# A nanobody against YoeB, residue by residue

The target surface covered here lies near the N-terminus of the mRNA interferase YoeB, from the Microgenomates group. A short strand and the helices after it present hydrophobic side chains alongside a run of glutamates, and the binder, a nanobody (VHH), meets them with its three CDR loops. All structures and binding verdicts are computed, and none has been checked by experiment.

Target sequence: MIAKFSPQLQKELEKIYQKEKKLSDRIEKQIELFEENSKHPSLRTHKLSGNLKDMWSISVTSSMRMIYMKLDEDNALFVKIGTHDEVYEK

Starting nanobody: EVQLVESGGGLVQPGGSLRLSCAASGYPFFLLSMGWYRQAPGKGREFVAAITSRGSTNYADSVKGRFTISRDNSKNTVYLQMNSLRAEDTAVYYCAARDGRRPDPIYWGQGTQVTVSS

The predicted pose of the binder on its target:
């Protein structure tokens, strides 16, 4: 699976890299795992429902998730990062 | 779309030095592994140096000890410091990038000419 990032998320991730090095390291690890195997158990990948149907979630930390949509069988567009409440309240 | 823009090429005498730069945009830079490749006239493109997203480096045997790859994530830029240049280093140098741990680069710059001549 190829990970792509929305322009807004790109800016957010670069801010995280500047301010939160441990989180940016964890993001890097989880994206590497996602591209090797999008169903790797440590990603806890699952499809969302409700207002976020047709989107998918992966774990970054115990409290932080990233949200993506499948563009096709091989491409995923990541659009959000945040805590459970931050991701689902949008 | 990922864009890579090289600069710093030019004409230099044997034994001289050049520093190449490559500015990247369109992807979170800290997630990219970066590399330099070169192509001399009449030859295939060959690996020169790579630096992973986490800063680990690797070099072709022909450039070890003379070339140093580095990155500055605050400027979204990768560098190639080339010292003790030789005529056989003459080539077009290409910046390349890959995301994650993929074996081959996905993104390529336009290239910058390096000419080592007395």
């Amino acid at each position: 699976m190829i990970a792509k990032f929305s322009p807004q998320l790109q800016k957010e991730l670069e801010k995280i890299y500047q301010k939160e090095k441990k989180l940016s390291d964890r993001i890097e690890k989880q994206i590497e795992l996602f591209e090797e195997n999008s169903k790797h158990p440590s990603l806890r990948t699952h499809k969302l429902s409700g207002n976020l149907k047709d989107m998918w979630s992966i774990s970054v930390t115990s409290s932080m998730r990233m949200i993506y949509m499948k563009l096709d069988e091989d491409n995923a567009l990541f659009v959000k990062i945040g805590t459970h409440d931050e991701v689902y309240e949008k | 779309e990922v864009q890579l823009v090289e600069s710093g090429g030019g004409l230099v005498q044997p034994g001289g030095s050049l520093r190449l730069s490559c500015a990247a945009s369109g992807y979170p830079f800290f997630l990219l592994s970066m590399g330099w490749y070169r192509q001399a006239p009449g030859k295939g493109r060959e690996f020169v140096a790579a630096i992973t997203s986490r800063g680990s480096t690797n070099y072709a045997d022909s450039v070890k000890g003379r070339f140093t790859i580095s990155r500055d994530n605050s400027k979204n830029t990768v560098y190639l410091q080339m010292n003790s240049l030789r005529a056989e280093d003459t080539a077009v140098y290409y910046c390349a990038a890959r995301d994650g741990r993929r074996p081959d680069p996905i993104y390529w710059g336009q290239g910058t000419q390096v000419t080592v001549s007395s």

Numbering is sequential along each chain and follows no antibody scheme. Each design is made from the current lead, the best design so far, and compared with it. Substitutions are always in the binder.

## Where the loops meet the strand and helices

Assuming the R54F design were built, would it beat the starting nanobody at binding YoeB?

Prediction: Probably not; it would fall far short. In CDR2, Arg54 lies against the target's Glu28 and forms salt bridges with Glu28 and Glu32. Phenylalanine offers these carboxylates a rigid, nonpolar ring, plausibly a poor match, though the design has no reliable modelled position in which to check.

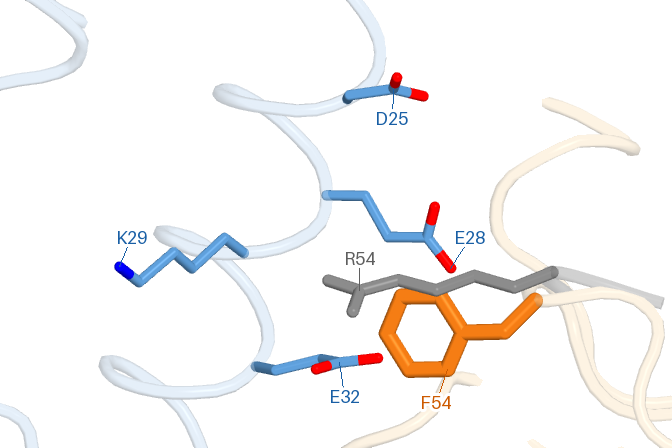
R54F laid onto the earlier design's pose, with the old side chain gray, the new one orange, and target residues Asp25, Glu28, Lys29 and Glu32 blue. Throughout, dashed lines are the polar contacts of just the one model drawn; some don't hold up in repeat predictions, and the text doesn't count them.

If Y27I were made, would binding to the target suffer?

Prediction: Yes, badly. Tyr27 in CDR1 rests on the target's Phe5 and hydrogen-bonds to the backbone of its Ala3. With isoleucine, no dependable complex emerges. A branched aliphatic side chain may be a poor substitute for a flat ring against Phe5.

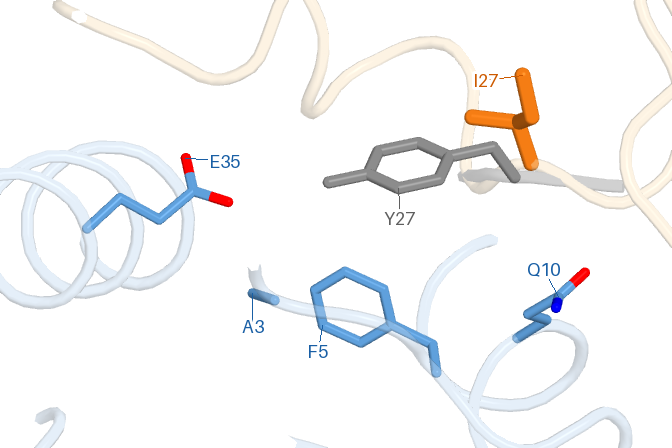
Y27I beside target residues Ala3, Phe5, Gln10 and Glu35.

Is R102Y affinity-enhancing, affinity-reducing or affinity-neutral?

Prediction: Strongly affinity-reducing. Arg102 in CDR3 leans on the target's Ile2, and the tyrosine design cannot be placed with confidence. Tyrosine could in principle pack against isoleucine too, so this contact does not explain so large a loss.

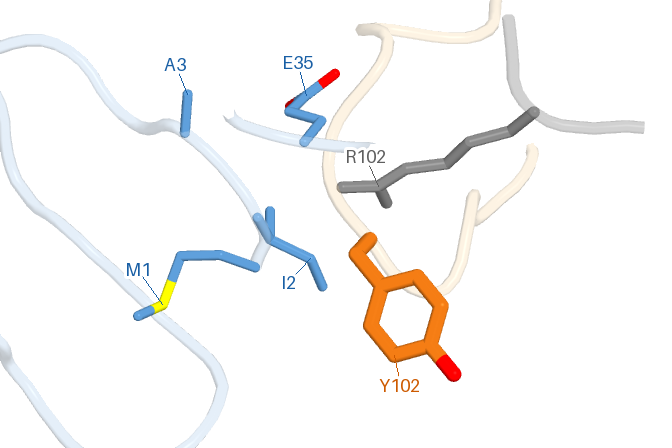
R102Y overlaid on the earlier pose, near target residues Met1, Ile2, Ala3 and Glu35.

Would a design carrying L31E/S53T bind better than the current lead?

Prediction: Probably not; it would be much weaker. The binder's Leu31 sits against target Phe5 and Glu28, while its Ser53 hydrogen-bonds to that same glutamate. The new design finds no convincing fit. An acid at position 31 would trade hydrophobic packing for likely repulsion, but this pair alone cannot assign the blame.

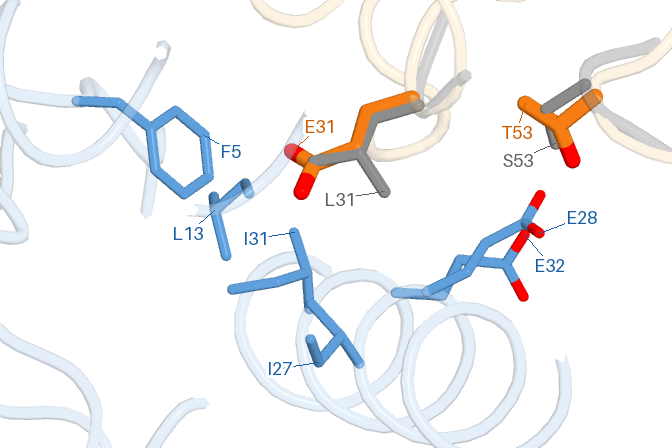
L31E/S53T overlaid on the earlier pose, among target residues including Phe5, Leu13, Glu28 and Glu32.

Would binding suffer with S53Q/R101D?

Prediction: Yes, severely. Glutamine is longer than the serine that bonds to target Glu28. Aspartate reverses the charge of the binder's Arg101, which lies along target Glu32 and forms a salt bridge with Glu36. Crowding, repulsion or both could be responsible, and the new arrangement is too uncertain to tell.

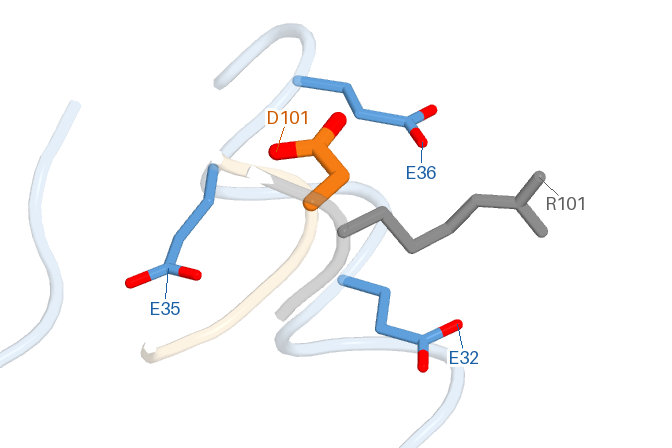
The R101D substitution overlaid on the earlier pose, with target residues Glu32, Glu35 and Glu36.

Does F30I count as enhancing, reducing or neutral for affinity?

Prediction: Reducing, by a wide margin. Phe30 in CDR1 spreads over the target's Leu13, Tyr17 and Ser24. Isoleucine is also hydrophobic, yet yields no trustworthy docking, which suggests that this patch needs the reach and flat face of the ring.

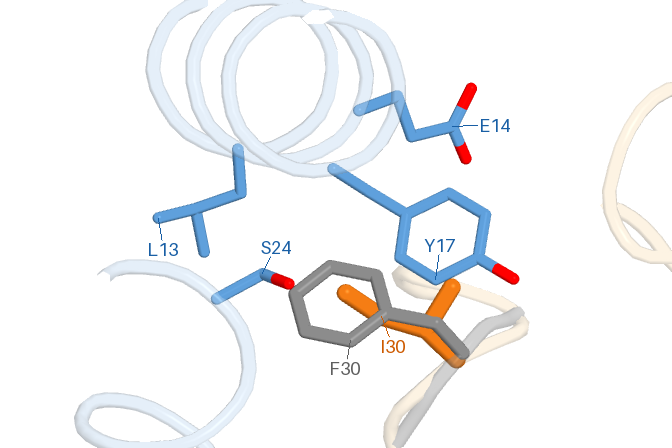
F30I overlaid on the earlier pose, against target residues Leu13, Glu14, Tyr17 and Ser24.

## Around the target's glutamates and Gln10

If the D99F/G100K design were built, would it outdo the current lead?

Prediction: Probably not; it would bind less well. The binder's Asp99 sits near the like-charged target Glu35, and its Gly100 only grazes Glu32 and Glu35. Removing an acid and adding a base looks favorable electrostatically, but no well-defined complex results. The bulky ring or the loss of glycine's flexibility may outweigh any benefit.

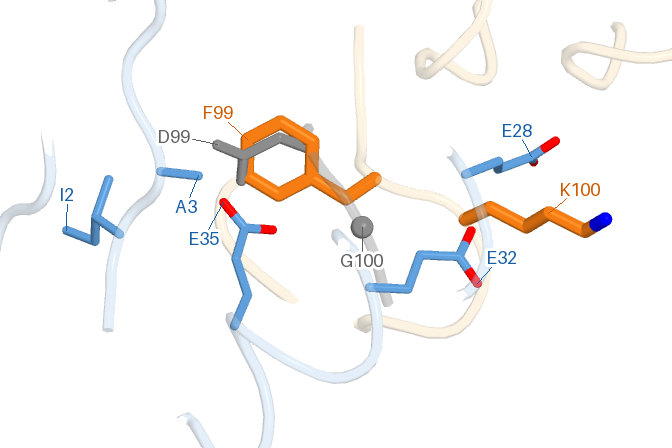
D99F/G100K with target residues Ile2, Ala3, Glu28, Glu32 and Glu35.

If R54N were made, would binding weaken?

Prediction: No, it would hold about steady. Asparagine gives up Arg54's salt bridges to target Glu28 and Glu32 and merely brushes Glu28. Those bridges therefore seem dispensable, and the trouble with R54F more likely lies in the ring than in the lost charge. The starting nanobody remains the current lead.

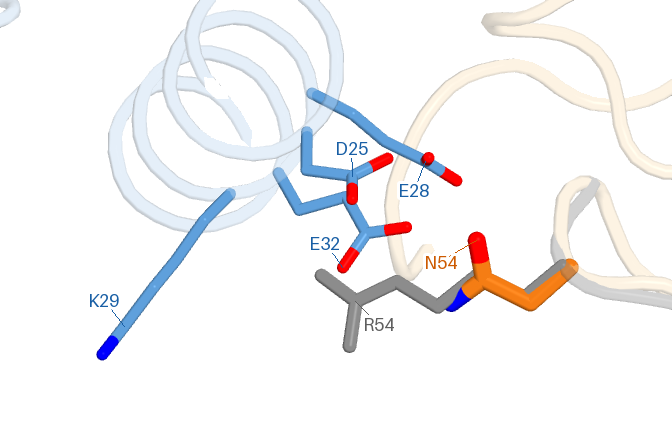
R54N facing target residues Asp25, Glu28, Lys29 and Glu32.

How should G26V be classed: affinity-enhancing, affinity-reducing or affinity-neutral?

Prediction: Sharply affinity-reducing. Gly26 in CDR1 hydrogen-bonds through its backbone to the target's Gln10, and the valine design has no clear placement. Glycine permits backbone angles that valine resists, so the substitution may distort the loop.

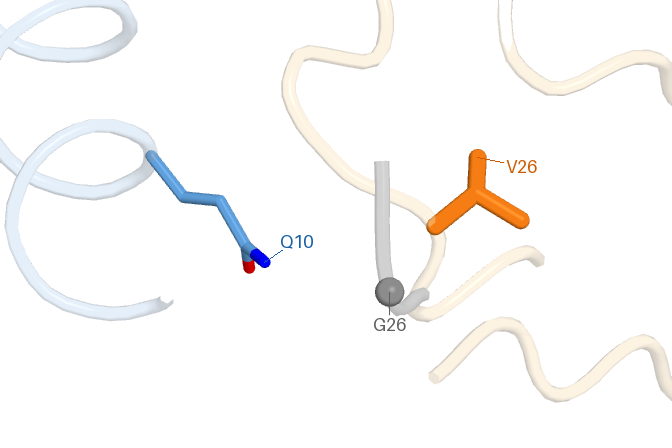
G26V next to target residue Gln10.

Would F30L/S53Y, once built, bind YoeB more tightly than the current lead?

Prediction: Probably not; it would trail far behind. Leucine removes the ring that covers target Leu13, Tyr17 and Ser24, while tyrosine puts a large ring where a small serine bonds to target Glu28. No credible binding mode appears, and either change of shape could be the cause.

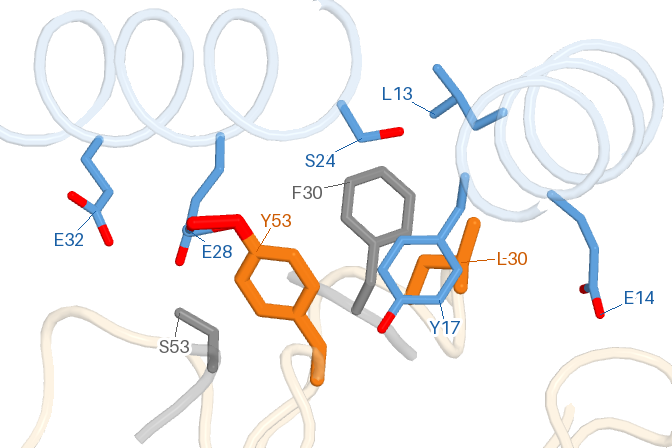
F30L/S53Y with target residues including Leu13, Tyr17, Ser24 and Glu28.

Would making D99L harm binding?

Prediction: No, binding would improve. Leucine removes the binder's negative charge from beside target Glu35 and makes only glancing contact with Ile2 and Glu35. The binder's Arg102 also stops packing against Ile2. With so little new contact, relief of repulsion is the likeliest explanation. D99L is carried forward in the current lead.

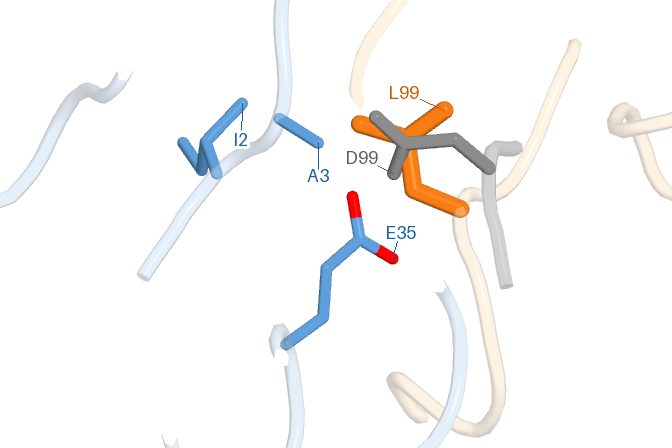
D99L near target residues Ile2, Ala3 and Glu35.

Does P28E raise affinity, lower it or leave it unchanged?

Prediction: It lowers affinity greatly. The binder's Pro28 nestles against target Phe5, Gln10 and Leu13, and the glutamate design cannot be docked reliably. It probably pays for bringing a charge into a largely nonpolar spot, and perhaps for losing proline's restraint on CDR1.

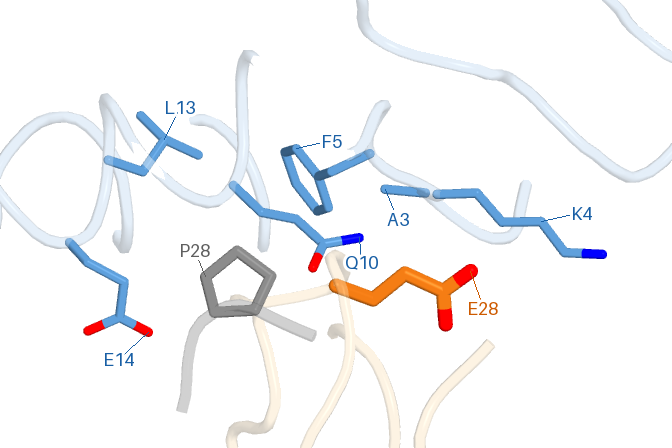
P28E overlaid on the earlier pose, among target residues including Phe5, Gln10, Leu13 and Glu14.

Assuming S53T were built into the current lead by itself, would the design bind better?

Prediction: Most likely, yes. Threonine keeps serine's hydrogen bond to target Glu28 and adds packing against that residue, presumably through its extra methyl group. This points to L31E as the likely problem in L31E/S53T, although that design lacks D99L. The current lead now carries S53T/D99L.

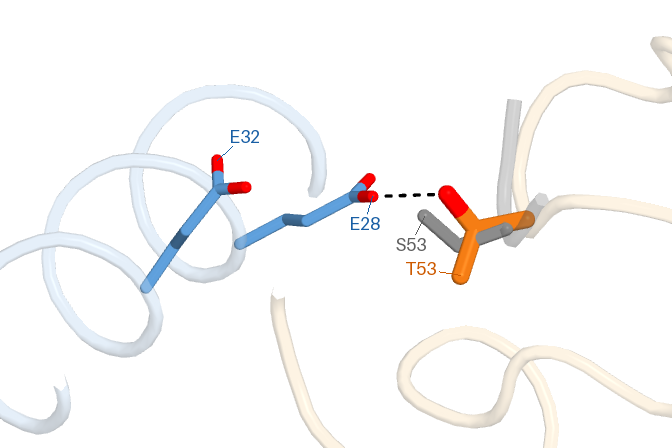
S53T beside target residues Glu28 and Glu32.

If R54Y were introduced, would binding suffer?

Prediction: Yes, a great deal. In the current lead, the binder's Arg54 only skims target Glu28, and tyrosine makes no lasting contact with the target. So small a change in contacts does not explain the drop, but it echoes R54F: both aromatic replacements fare poorly where a small polar one is tolerated.

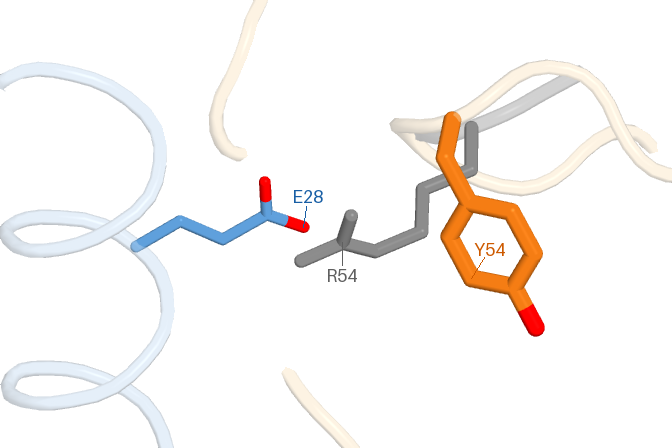
R54Y with target residue Glu28.

## CDR1 and CDR3 around the target's Ile2, Phe5 and Tyr17

Is Y27H/R101G enhancing, reducing or neutral for affinity?

Prediction: Affinity-enhancing. His27 keeps a ring on target Phe5 and, in place of tyrosine's bond to Ala3, has a backbone hydrogen bond to Gln10. Gly101 gives up arginine's packing on target Glu32 and its salt bridges to Glu32 and Glu36, but bonds through its backbone to Glu35. The binder's Leu99 now settles against target Ile2 and Glu35, while its Phe30 loses touch with Ser24.

Glycine may let CDR3 lie closer to the target, though neither substitution is tested alone and neither can take the credit. Both join S53T/D99L in the current lead.

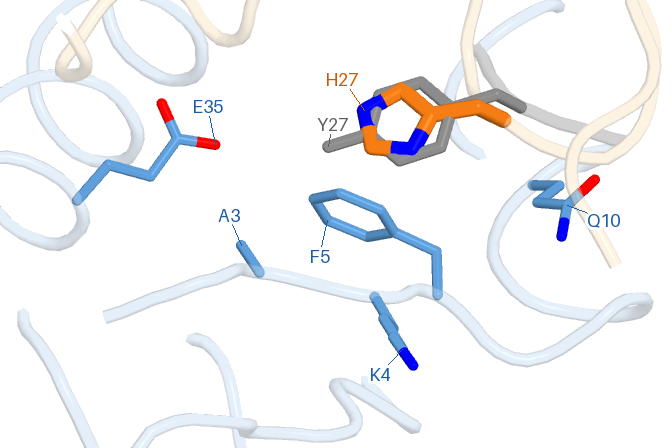
The Y27H substitution with target residues Ala3, Lys4, Phe5, Gln10 and Glu35.

Would a Y107L design beat the current lead at binding the target?

Prediction: Probably not; it would be far weaker. Tyr107 in CDR3 only lightly touches target Ile2 and Lys4, and leucine holds no consistent contact. Elsewhere, the binder's Leu99 and Gly101 lose their hold on target Glu35, and its Arg54 loses the salt bridge to Glu28 that it has in the current lead. The tyrosine may therefore support the loop's position.

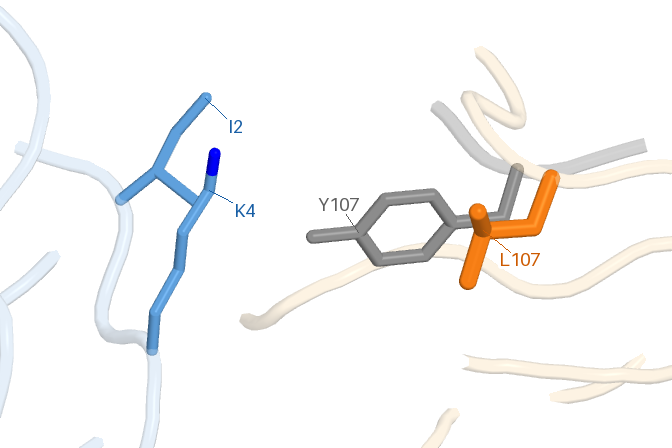
Y107L near target residues Ile2 and Lys4.

Would binding be hurt by G26L/G101Y?

Prediction: Yes, heavily. Both binder glycines make backbone hydrogen bonds, Gly26 to target Gln10 and Gly101 to target Glu35. Replacing them leaves the complex poorly defined. Large side chains may prevent such close approaches, and G26V suggests that the change at position 26 could be enough by itself.

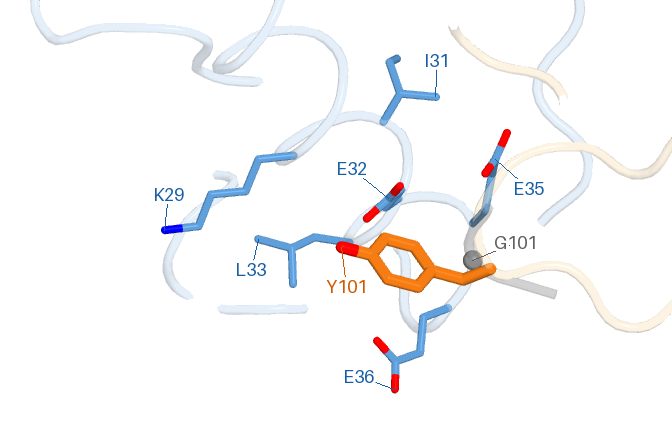
The G101Y substitution overlaid on the earlier pose, with target residues including Ile31, Glu32, Glu35 and Glu36.

Which describes H27M: affinity-enhancing, affinity-reducing or affinity-neutral?

Prediction: Strongly affinity-reducing. Methionine still lies against target Phe5, but the backbone bond to Gln10 disappears and other contacts shift. The binder's Leu99 leaves target Ile2 for Phe5 and Ile31, its Gly101 bonds to Glu32 instead of Glu35, and its Arg54 loses the bridge to Glu28. Together with Y27I, this suggests that a ring at position 27 helps set how the whole nanobody sits.

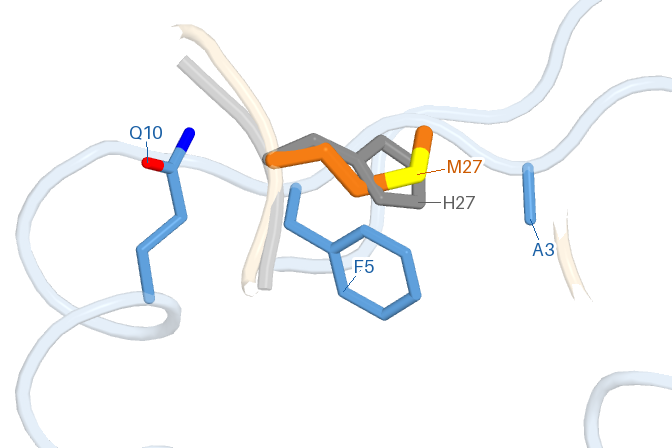
H27M beside target residues Ala3, Phe5 and Gln10.

Assuming F30N/I106A were built, would it surpass the current lead in binding?

Prediction: Probably not; it would fall a long way short. The binder's Phe30 covers target Leu13 and Tyr17, and its Ile106 presses against Ile2. Polar asparagine and small alanine would strip hydrophobic surface from both places, and the design has no secure position on the target. Their separate costs are unknown, although F30I already shows that position 30 is sensitive.

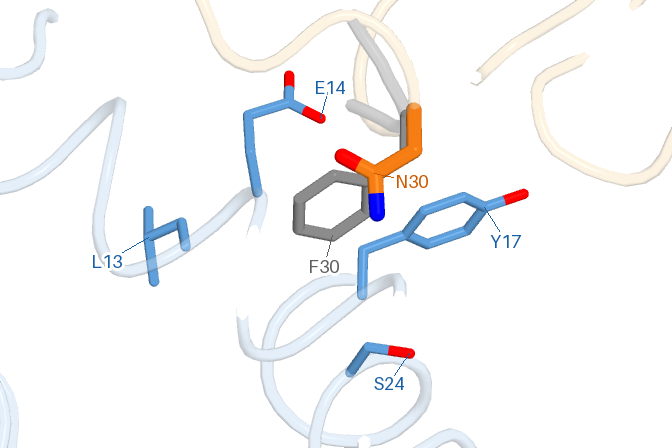
The F30N substitution overlaid on the earlier pose, with target residues Leu13, Glu14, Tyr17 and Ser24.

## The whole interface

The best design overall carries Y27H/S53T/D99L/R101G. Its interface is modelled with confidence, and it is predicted to bind far better than the starting nanobody.

Final sequence: EVQLVESGGGLVQPGGSLRLSCAASGHPFFLLSMGWYRQAPGKGREFVAAITTRGSTNYADSVKGRFTISRDNSKNTVYLQMNSLRAEDTAVYYCAARLGGRPDPIYWGQGTQVTVSS

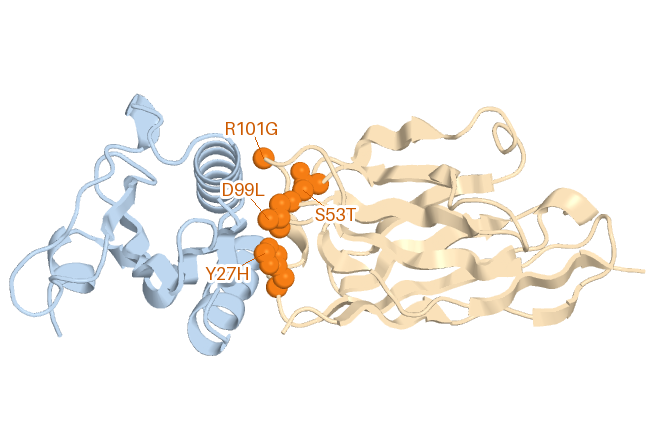
The whole final complex, with the target pale blue, the binder pale orange, and the side chains that differ from the start as orange spheres.

What does this target want from a binder?

The predictions favor a closely fitted CDR1 over the target's Phe5, Gln10, Leu13 and Tyr17. That means glycine at binder position 26, a ring such as histidine or tyrosine at 27, proline at 28, phenylalanine at 30 and probably leucine at 31. Hydrophobicity alone appears insufficient, since aliphatic replacements for either ring fare much worse. The final model also has the binder's Phe29 backbone bonding to target Glu14 and its framework Asn73 bonding to Tyr17, though neither position is tested.

Along the target's acidic helix, the predictions favor close fit over additional salt bridges. Threonine at binder position 53 both bonds to and packs against target Glu28, and position 54 accepts arginine or asparagine. In CDR3, the preferred combination is leucine at 99 and glycine at 101 beside target Glu35, with the glycine supported only in company with His27. Arg102 and Tyr107 appear worth keeping despite modest direct contacts, while Ile106 supplies packing against target Ile2.

The predictions argue against acidic side chains facing the target's glutamates or its hydrophobic patch, against aromatic rings at binder position 54, and against added bulk at 26. Large side chains at 53 also look risky, though that evidence comes only from paired substitutions.